# A minibinder for UDP-4-amino-4,6-dideoxy-N-acetyl-beta-L-altrosamine N-acetyltransferase

The target is this enzyme from Bacillota.

Target sequence: MINQEDFQLKPIHSENLKIVLQWRNSQRVKSFMYTDHQITWDEHCKWFESLKTDPLRETFLYYHKNLPLGLVNFTNINKENARCYWGFYIGEETAPKGSGTIMGILALDKIFNEVGMNKVCAEVIHTNSGSFRYHKKLGFIVEGRFVDHVWKDNQYLDVIPMALFKENWAKVRIELLTDLKGGT

Starting binder: SKSFKKRVIKALKKLALAEDFIEILEAFSDIMEANVSEEEFEAFLKEAELDKDELERILKSLEKLKKHSDEEDKEEIQRFINVIRKVIEEQ

Backbone model:
């Protein structure tokens, strides 16, 4: 049975870099990314250093107790318009069932209540039906369709822009917490 | 519960009318969110009072969705397809 209090988001730290690179280069995680590029250690370290000076990005590790399970990032943070993008993945295949929903709750609470956004944007490749269902479960709505937006797997793929608003999150959050208590 | 039933039946009726891929994906997402058993799905499908032409349109929509879905969802979509075909054969 999942205890929600055992999960937390912690800012990324240098000791996380090896596990994050391993996750990012795994076939499973790469299959959900816009590019198939294998990330080198040097590229990874440069990315980490770039986070330290960029106020428009924040990156967190998602933990169950003391075990890192995944990664969440907020990007294109725009304080004037109270809008950002988010991205994520569960890195560990052995992550407890329901942990993705808890990760979403923790991240969206942080985005709306701590970072202070009104709107969170996501881009979902149209063949990633699992990601689409996940976003819809969290209350995201479809805002359009970017035709032939990404070249991957020797074909053009569409991208579905989706968004979640602070007011709607407050309602969906209650339903998700109720389902977690009743479902496990 | 009654709320899951209403959601599934509404989603099935949307699938029978859907012509756009995103509409199909949204309706499927609603069915999956209800997290119903195959037996519950079969019961709700019959209660929706869909005729054979409507059921065939749902099958066509789900086959299109299956073609473009990730591997985990392909298996779930196939299970729904199988139940719908069973219901069609019983009509």
């Amino acid at each position: 049975m999942i205890n929600q209090e055992d999960f937390q988001l912690k800012p990324i730290h240098s000791e996380n870099l090896k596990i994050v690179l391993q996750w990012r280069n795994s076939q499973r995680v790469k299959s959900f990314m816009y590019t198939d590029h294998q990330i080198t250690w040097d590229e990874h370290c440069k990315w980490f250093e770039s986070l330290k000076t960029d106020p428009l990005r924040e990156t967190f590790l998602y933990y169950h107790k003391n075990l890192p399970l995944g990664l969440v990032n907020f990007t294109n943070i725009n304080k004037e318009n109270a809008r950002c993008y988010w991205g994520f993945y569960i890195g560990e295949e052995t992550a407890p069932k329901g942990s993705g929903t808890i990760m979403g709750i923790l991240a969206l609470d942080k985005i709306f209540n701590e970072v202070g956004m009104n709107k969170v944007c996501a881009e979902v490749i149209h063949t990633n039906s699992g990601s689409f269902r996940y976003h819809k479960k969290l209350g995201f709505i479809v805002e359009g369709r970017f035709v032939d937006h990404v070249w991957k797997d020797n074909q053009y793929l569409d991208v579905i822009p989706m968004a979640l608003f602070k007011e709607n999150w407050a309602k969906v959050r209650i339903e998700l917490l109720t389902d977690l208590k009743g479902g496990t | 519960s009654k709320s899951f039933k209403k959601r599934v039946i509404k989603a099935l009726k949307k699938l029978a009318l859907a012509e756009d891929f995103i509409e199909i994906l949204e309706a499927f997402s609603d069915i999956m969110e209800a997290n119903v058993s195959e037996e519950e799905f079969e019961a709700f499908l019959k209660e929706a009072e869909l005729d054979k032409d409507e059921l065939e349109r749902i099958l066509k929509s789900l086959e299109k969705l299956k073609k473009h879905s990730d591997e985990e969802d392909k298996e779930e979509i196939q299970r729904f397809i199988n139940v719908i075909r069973k219901v069609i054969e019983e009509q």

All structures and binding outcomes here are predictions from modelled interfaces, not measurements.

## The loop at position 70 and helix 2

Trial 1 is Ser69Gln with Asp70Leu, and the prediction is much worse binding than the parent, meaning the best design so far. The parent's Asp70 hydrogen-bonds with target Thr127, Ser129 and Gly130, while its Ser69 only grazes Thr127 and Ser129. Leucine cannot make side-chain hydrogen bonds, but the variant has no reliable pose, so the cause is uncertain.

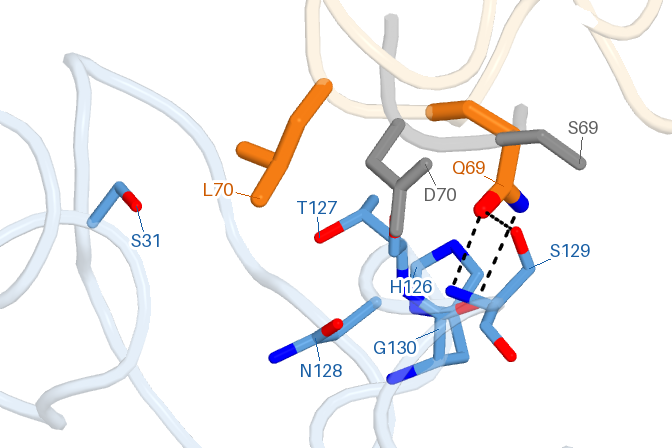
Asp70Leu and Ser69Gln near target Thr127, Ser129 and Gly130, with old side chains gray, new ones orange and target residues blue. The close-ups each come from a single predicted structure, whose polar contacts are dashed; the discussion ignores those that don't recur across predictions.

When trial 2 applies Ile22Val, Leu25Lys, Glu26Arg and Asp30Glu, binding should weaken sharply. In the parent's helix 2, Ile22 rests against target Val142, Arg145 and Ile160, Leu25 against Ser129 and Phe132, and Glu26 against Phe132. Asp30 has no lasting contact. The variant cannot be placed confidently; trimming one hydrophobic side chain and charging another may spoil this largely nonpolar patch.

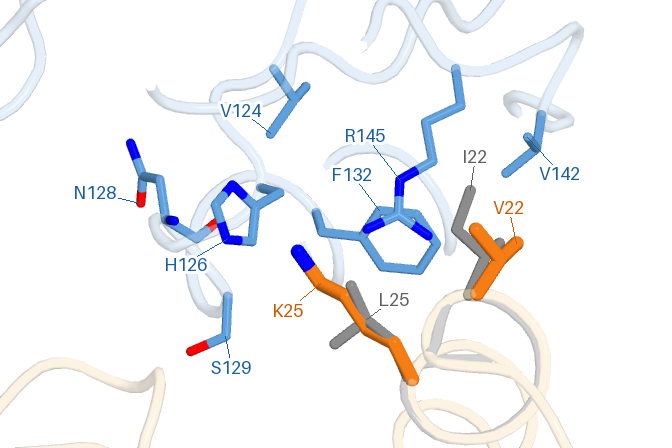
Leu25Lys and Ile22Val laid onto the earlier design's pose, near target Ser129, Phe132, Val142 and Arg145.

In trial 3, the binder carrying Lys6Arg and Ser29Ala is predicted to outperform the parent. Ser29 only brushes target Phe132 and Arg133, whereas Ala29 nestles against both and Lys136. A helix-favoring methyl group plausibly suits the ring and the aliphatic stems of these residues. Position 6 stays off the interface, though its share is untested. Both substitutions carry forward.

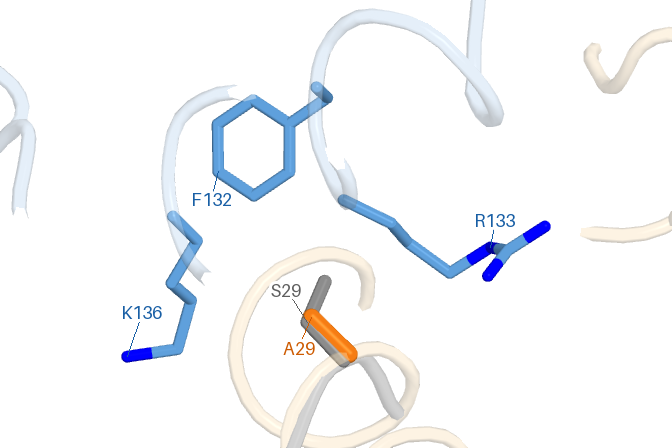
Ser29Ala beside target Phe132, Arg133 and Lys136.

My read on trial 4, Glu33Asn with Asp70Met, is a probable gain in predicted affinity. Glu33 sits near the like charge of target Asp179; neutral Asn33 instead hydrogen-bonds to the backbone of target Arg133 and leans on Arg133 and Lys137. Met70 keeps the backbone bond with target Thr127, trading the other hydrogen bonds for packing across Ser31, Phe32, Thr127 and Asn128.

Binder Asp73 gains a bond to the target's Ser129 backbone but loses its packing there and its Arg133 salt bridge, and binder Phe28 leaves Arg133. Relieved repulsion and broader packing may outweigh these losses. Both substitutions join the parent.

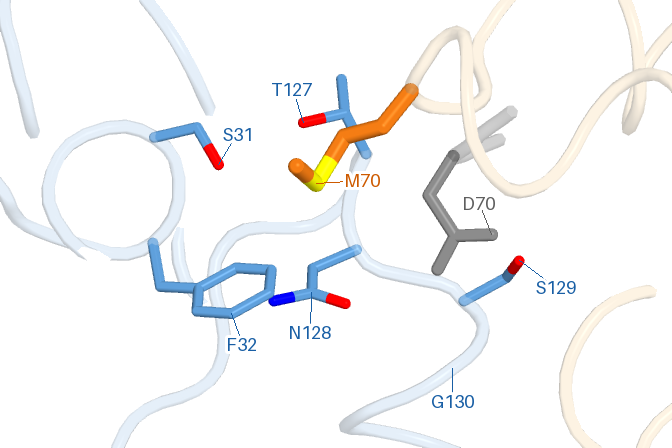
Asp70Met among target Ser31, Phe32, Thr127 and Asn128.

## Helices 2 and 5 around the target's Ser129 and Arg133

The trial 5 binder, with Glu26Lys, Ser69Gly, Asp73Glu and Ile77Leu, is a much weaker predicted hit than the parent. In the parent, Asp73 hydrogen-bonds to target Ser129 and Gly130, Glu26 lies against Phe132, and Ser69 and Ile77 make only glancing contact. A longer acid and a looser loop could disturb this arrangement, but there is no dependable pose to check.

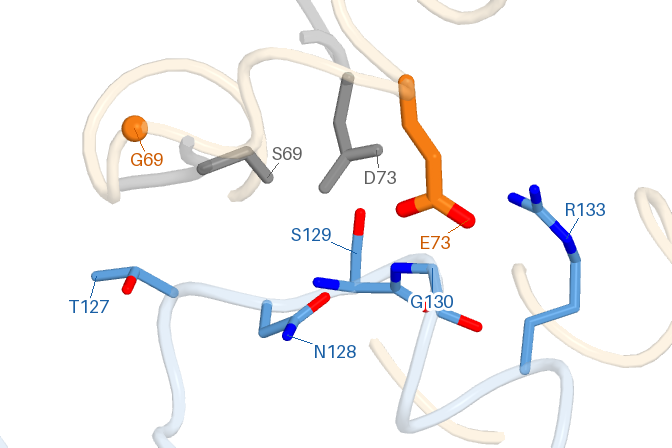
Asp73Glu and Ser69Gly laid onto the earlier design's pose, near target Thr127, Ser129 and Gly130.

Trial 6 tests Leu25Gly, Asp30Glu, Glu72Val and Asp73Ser; the computed verdict is strongly detrimental. Glycine removes the side chain that covers target Ser129 and Phe132, and serine is shorter than the aspartate that bonds to Ser129 and Gly130. The parent's Asp30 also pairs with target Lys136, while Glu72 skims Ser31. With no settled pose, these possible costs cannot be separated.

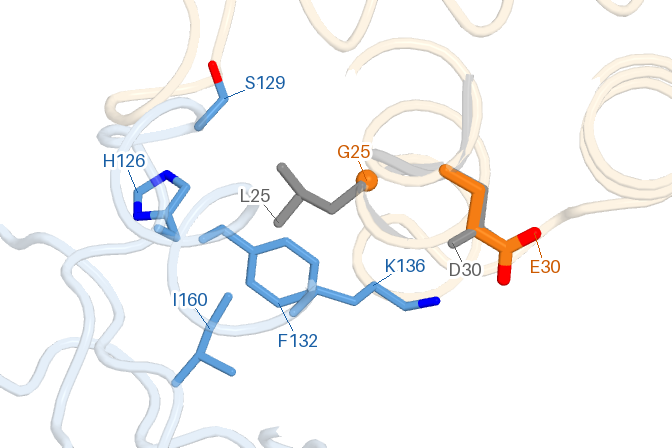
Leu25Gly and Asp30Glu laid onto the earlier design's pose, near target Ser129, Phe132 and Lys136.

Trial 7 is Ser3Lys, Met32Ala and Ile84Ala, and the prediction is better binding. Binder Ala32 touches target Arg133 just as methionine does, while positions 3 and 84 remain clear of the target. Binder Ser69 gains a hydrogen bond to target Ser129, and Asp30 loses its salt bridge with Lys136. The smaller residue at 32 may let the helix settle, though the contacts hardly explain the gain. All three substitutions are kept.

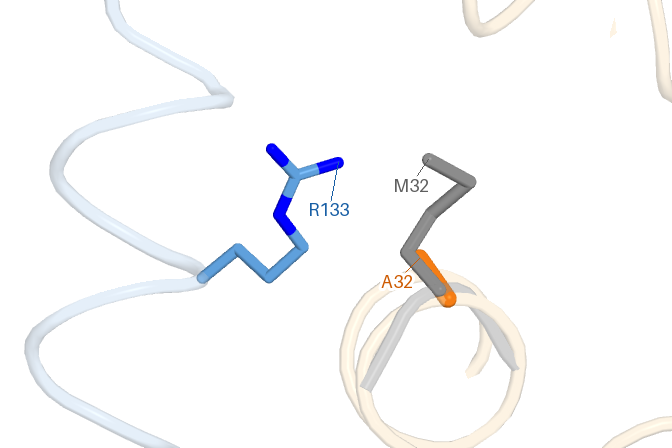
Met32Ala beside target Arg133.

When trial 8 applies Ala29His and Asn33Pro, the hold on the target should weaken greatly. The model finds no convincing pose. Histidine may crowd the spot that Ala29 fills against target Phe132, Arg133 and Lys136. Proline lacks the amide with which Asn33 reaches the target's Arg133 backbone, and it tends to disrupt helices.

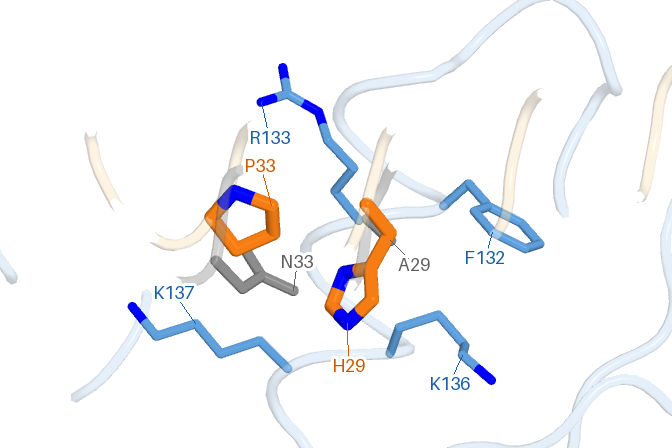
Ala29His and Asn33Pro near target Phe132, Arg133, Lys136 and Lys137.

## Contacts from the target's His126 to Lys137

In trial 9, the binder carrying Phe4Met and Phe21Met is predicted to roughly match the parent. Phe21 lies against target His126, which Met21 scarcely reaches, and position 4 has no steady contact either way. Ring packing alone apparently adds little here. The parent stays.

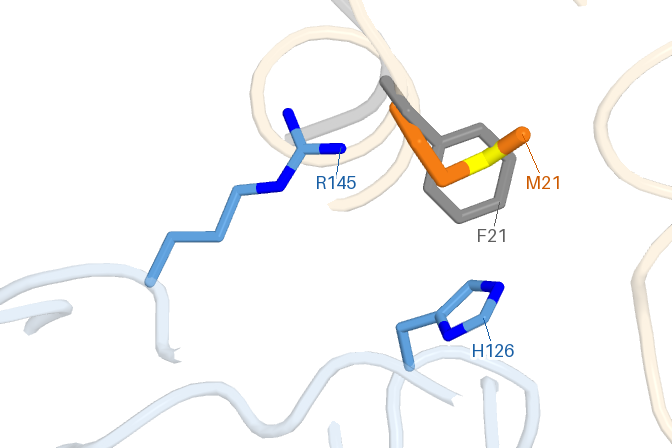
Phe21Met near target His126 and Arg145.

My read on trial 10, Leu25Phe with Met70Gly, is a large loss in predicted affinity. Phe25 adds target His126 and Ile160 to leucine's contacts, and binder Glu72 now meets target Arg28. However, Gly70 keeps only the backbone bond with target Thr127, and binder Asp73 loses its bond to the Ser129 backbone. The vanished methionine packing is a likely cost, although the phenylalanine could also be too bulky.

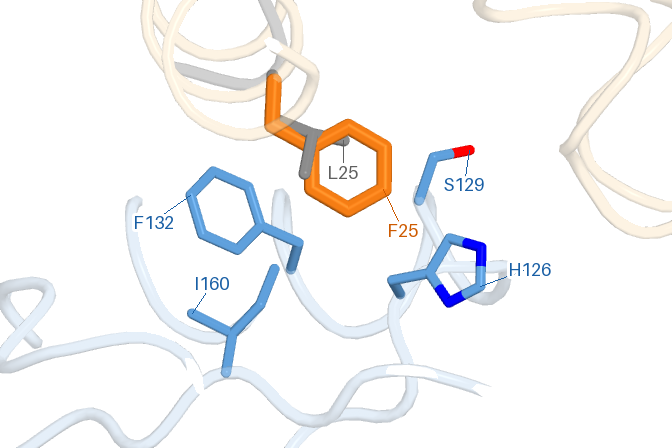
Leu25Phe among target His126, Ser129, Phe132 and Ile160.

The trial 11 binder, with Asn33Asp and Met70Leu, is a far weaker predicted hit than the parent. Asp33 loses the hydrogen bond to the target's Arg133 backbone and only grazes Lys137; unlike an amide, a carboxylate cannot donate that kind of bond. Leu70 still meets target Thr127 and Asn128 but misses Ser31 and Phe32, suggesting that methionine's reach matters. Binder Asp73 again loses its bond to the Ser129 backbone.

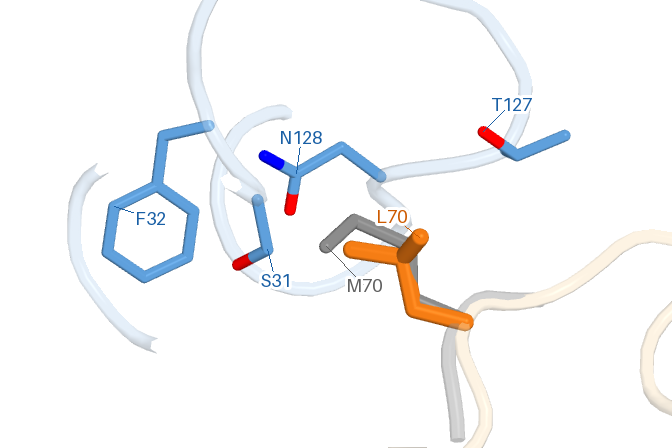
Met70Leu near target Ser31, Phe32, Thr127 and Asn128.

Trial 12 tests Ala29Trp, Ala32Gln, His68Ser and Met70Tyr; the computed verdict is heavily detrimental. Larger side chains replace both alanines facing target Arg133, and a rigid ring replaces the flexible methionine beside Thr127 and Asn128. The parent's His68 only skims Thr127. Crowding is a reasonable guess, but no trustworthy pose emerges.

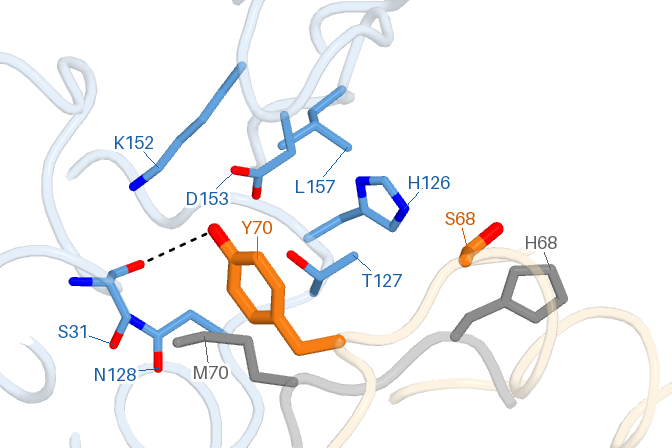
Met70Tyr and His68Ser near target Ser31, His126, Thr127 and Asn128.

## The face opposite the target's Phe132 and Arg133

Trial 13 is Glu26Lys, Ala32Glu and Asp73Glu, and the prediction is far worse binding. Lys26 extends from target Phe132 to Lys136 and Val142, and Glu73 preserves the hydrogen bonds to Ser129 and Gly130. Binder Glu32 forms a salt bridge with target Arg133, and Asp30 regains one with Lys136, but binder Glu76 in helix 5 loses its own with Arg133. The contacts do not readily explain so large a drop.

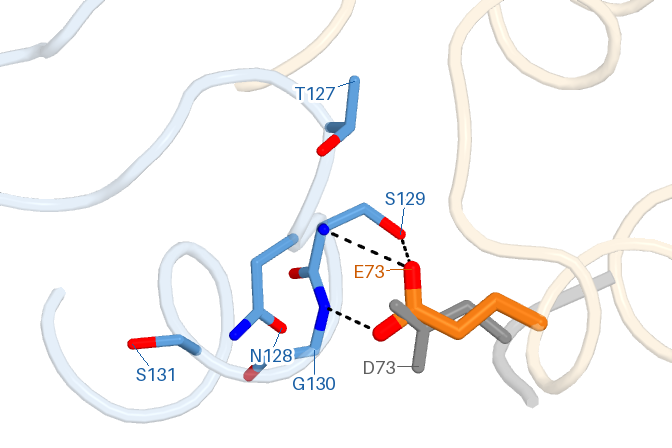
Asp73Glu beside target Asn128, Ser129 and Gly130.

When trial 14 applies Ala29Thr, Ala32Leu and Glu76Lys, binding should weaken substantially. Thr29 and Leu32 keep the alanines' contacts, and Leu32 adds a bond from its backbone to target Arg133. Lys76, however, replaces the Arg133 salt bridge with a like charge. Binder Glu26 gains a bridge to target Lys136, but Ser69 and Asp73 each lose a bond to Ser129, and Met70 leaves target Phe32. Repulsion and added bulk may both shift the binder.

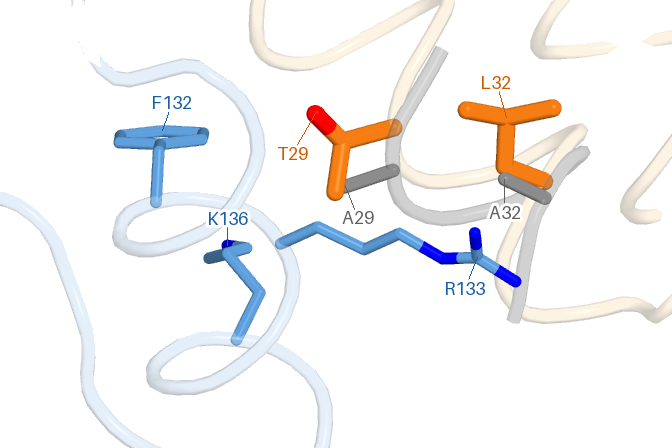
Ala29Thr and Ala32Leu facing target Phe132, Arg133 and Lys136.

In trial 15, the binder carrying Asn33Tyr and Ser69Asn is predicted to fall far short of the parent. Tyr33 keeps contact with target Lys137 and hydrogen-bonds to Asp179, but abandons Arg133, which binder Phe28 now touches. Asn69 bonds to both side chain and backbone of target Ser129, while binder Asp73 loses its bond to that backbone. The new bonds may be poor replacements for the old.

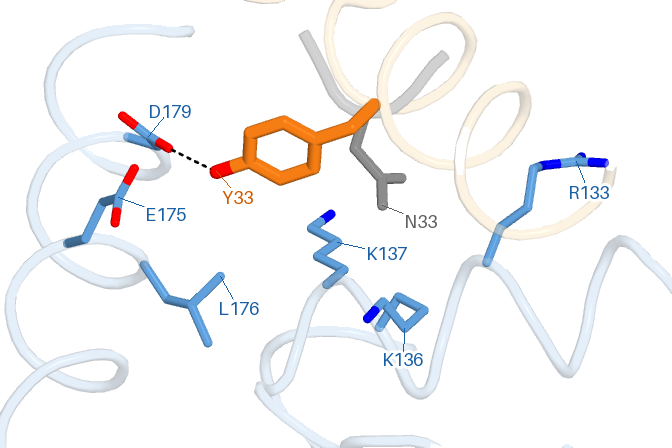
Asn33Tyr near target Arg133, Lys137 and Asp179.

My read on trial 16, Leu12Ala, Phe21Tyr, Phe28Tyr and Asp51Asn, is a probable rise in predicted affinity. Tyr21 keeps the ring against target His126 and adds a hydrogen bond to its backbone, presumably through the hydroxyl. Binder Glu26 also gains a salt bridge with target Lys136. Positions 12, 28 and 51 make no lasting contact, so Tyr21 is the most direct explanation, though it is not tested alone. All four substitutions carry forward.

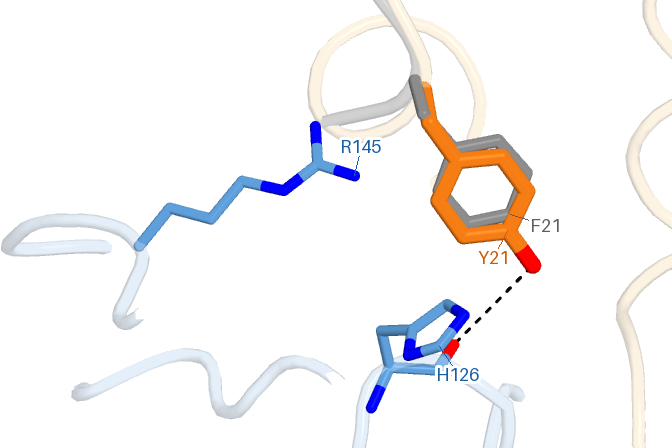
Phe21Tyr near target His126 and Arg145.

The trial 17 binder, with Leu25Arg, Ala29Leu, Ala32Lys and Glu72Asp, is a much weaker predicted hit than the parent. Arg25 puts a charge where leucine covers target Phe132, Leu29 adds bulk beside it, and Lys32 brings positive charge toward Arg133. The parent's Glu72 only brushes target Arg28 and Phe32. Without a credible pose, crowding and repulsion remain inferences.

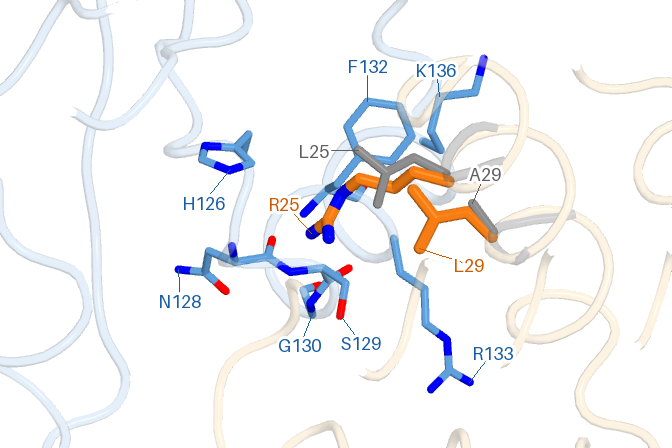
Leu25Arg and Ala29Leu laid onto the earlier design's pose, near target Ser129, Phe132, Arg133 and Lys136.

## The whole interface

The best design comes from trial 16 and combines the substitutions of trials 3, 4, 7 and 16. It is predicted to bind far better than the starting binder, with a confidently modelled interface.

Final binder: SKKFKRRVIKAAKKLALAEDYIEILEAYADIANANVSEEEFEAFLKEAELNKDELERILKSLEKLKKHSMEEDKEEIQRFINVARKVIEEQ

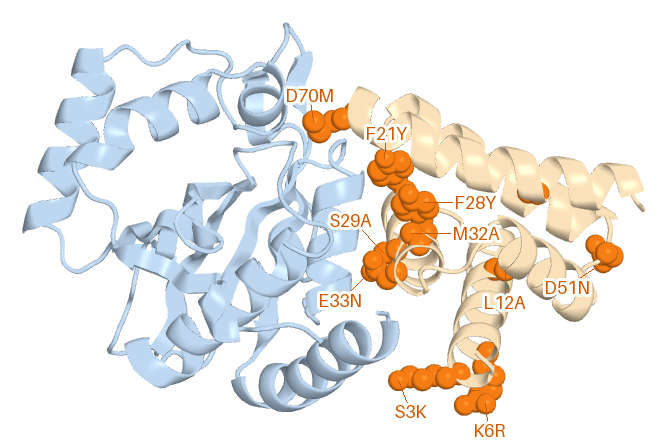
The final complex, with the target pale blue, the binder pale orange and side chains that differ from the start as orange spheres.

Along binder helix 2, the predictions favor a tyrosine at 21 that can bond to the target's His126 backbone, and aliphatic Ile22 and Leu25 over the patch around Phe132, Val142 and Ile160. Small alanines at 29 and 32 suit the face of target Arg133, followed by a neutral amide at 33 for its backbone. Binder Asn35 also hydrogen-bonds to Arg133, while acids at 26 and 76 pair with target Lys136 and Arg133 respectively.

In the binder's loop and helix 5, they favor a long, flexible methionine at 70 reaching target Ser31 and Phe32, with short polar Ser69 and Asp73 bonding around Ser129 and Gly130.

They disfavor charge or glycine at binder position 25, bulk at 29 and 32, positive charge facing target Arg133, and replacing Asn33, Met70 or Asp73. Every trial changes several residues, so these preferences describe combinations more firmly than single substitutions, and added contacts alone do not ensure better predicted binding.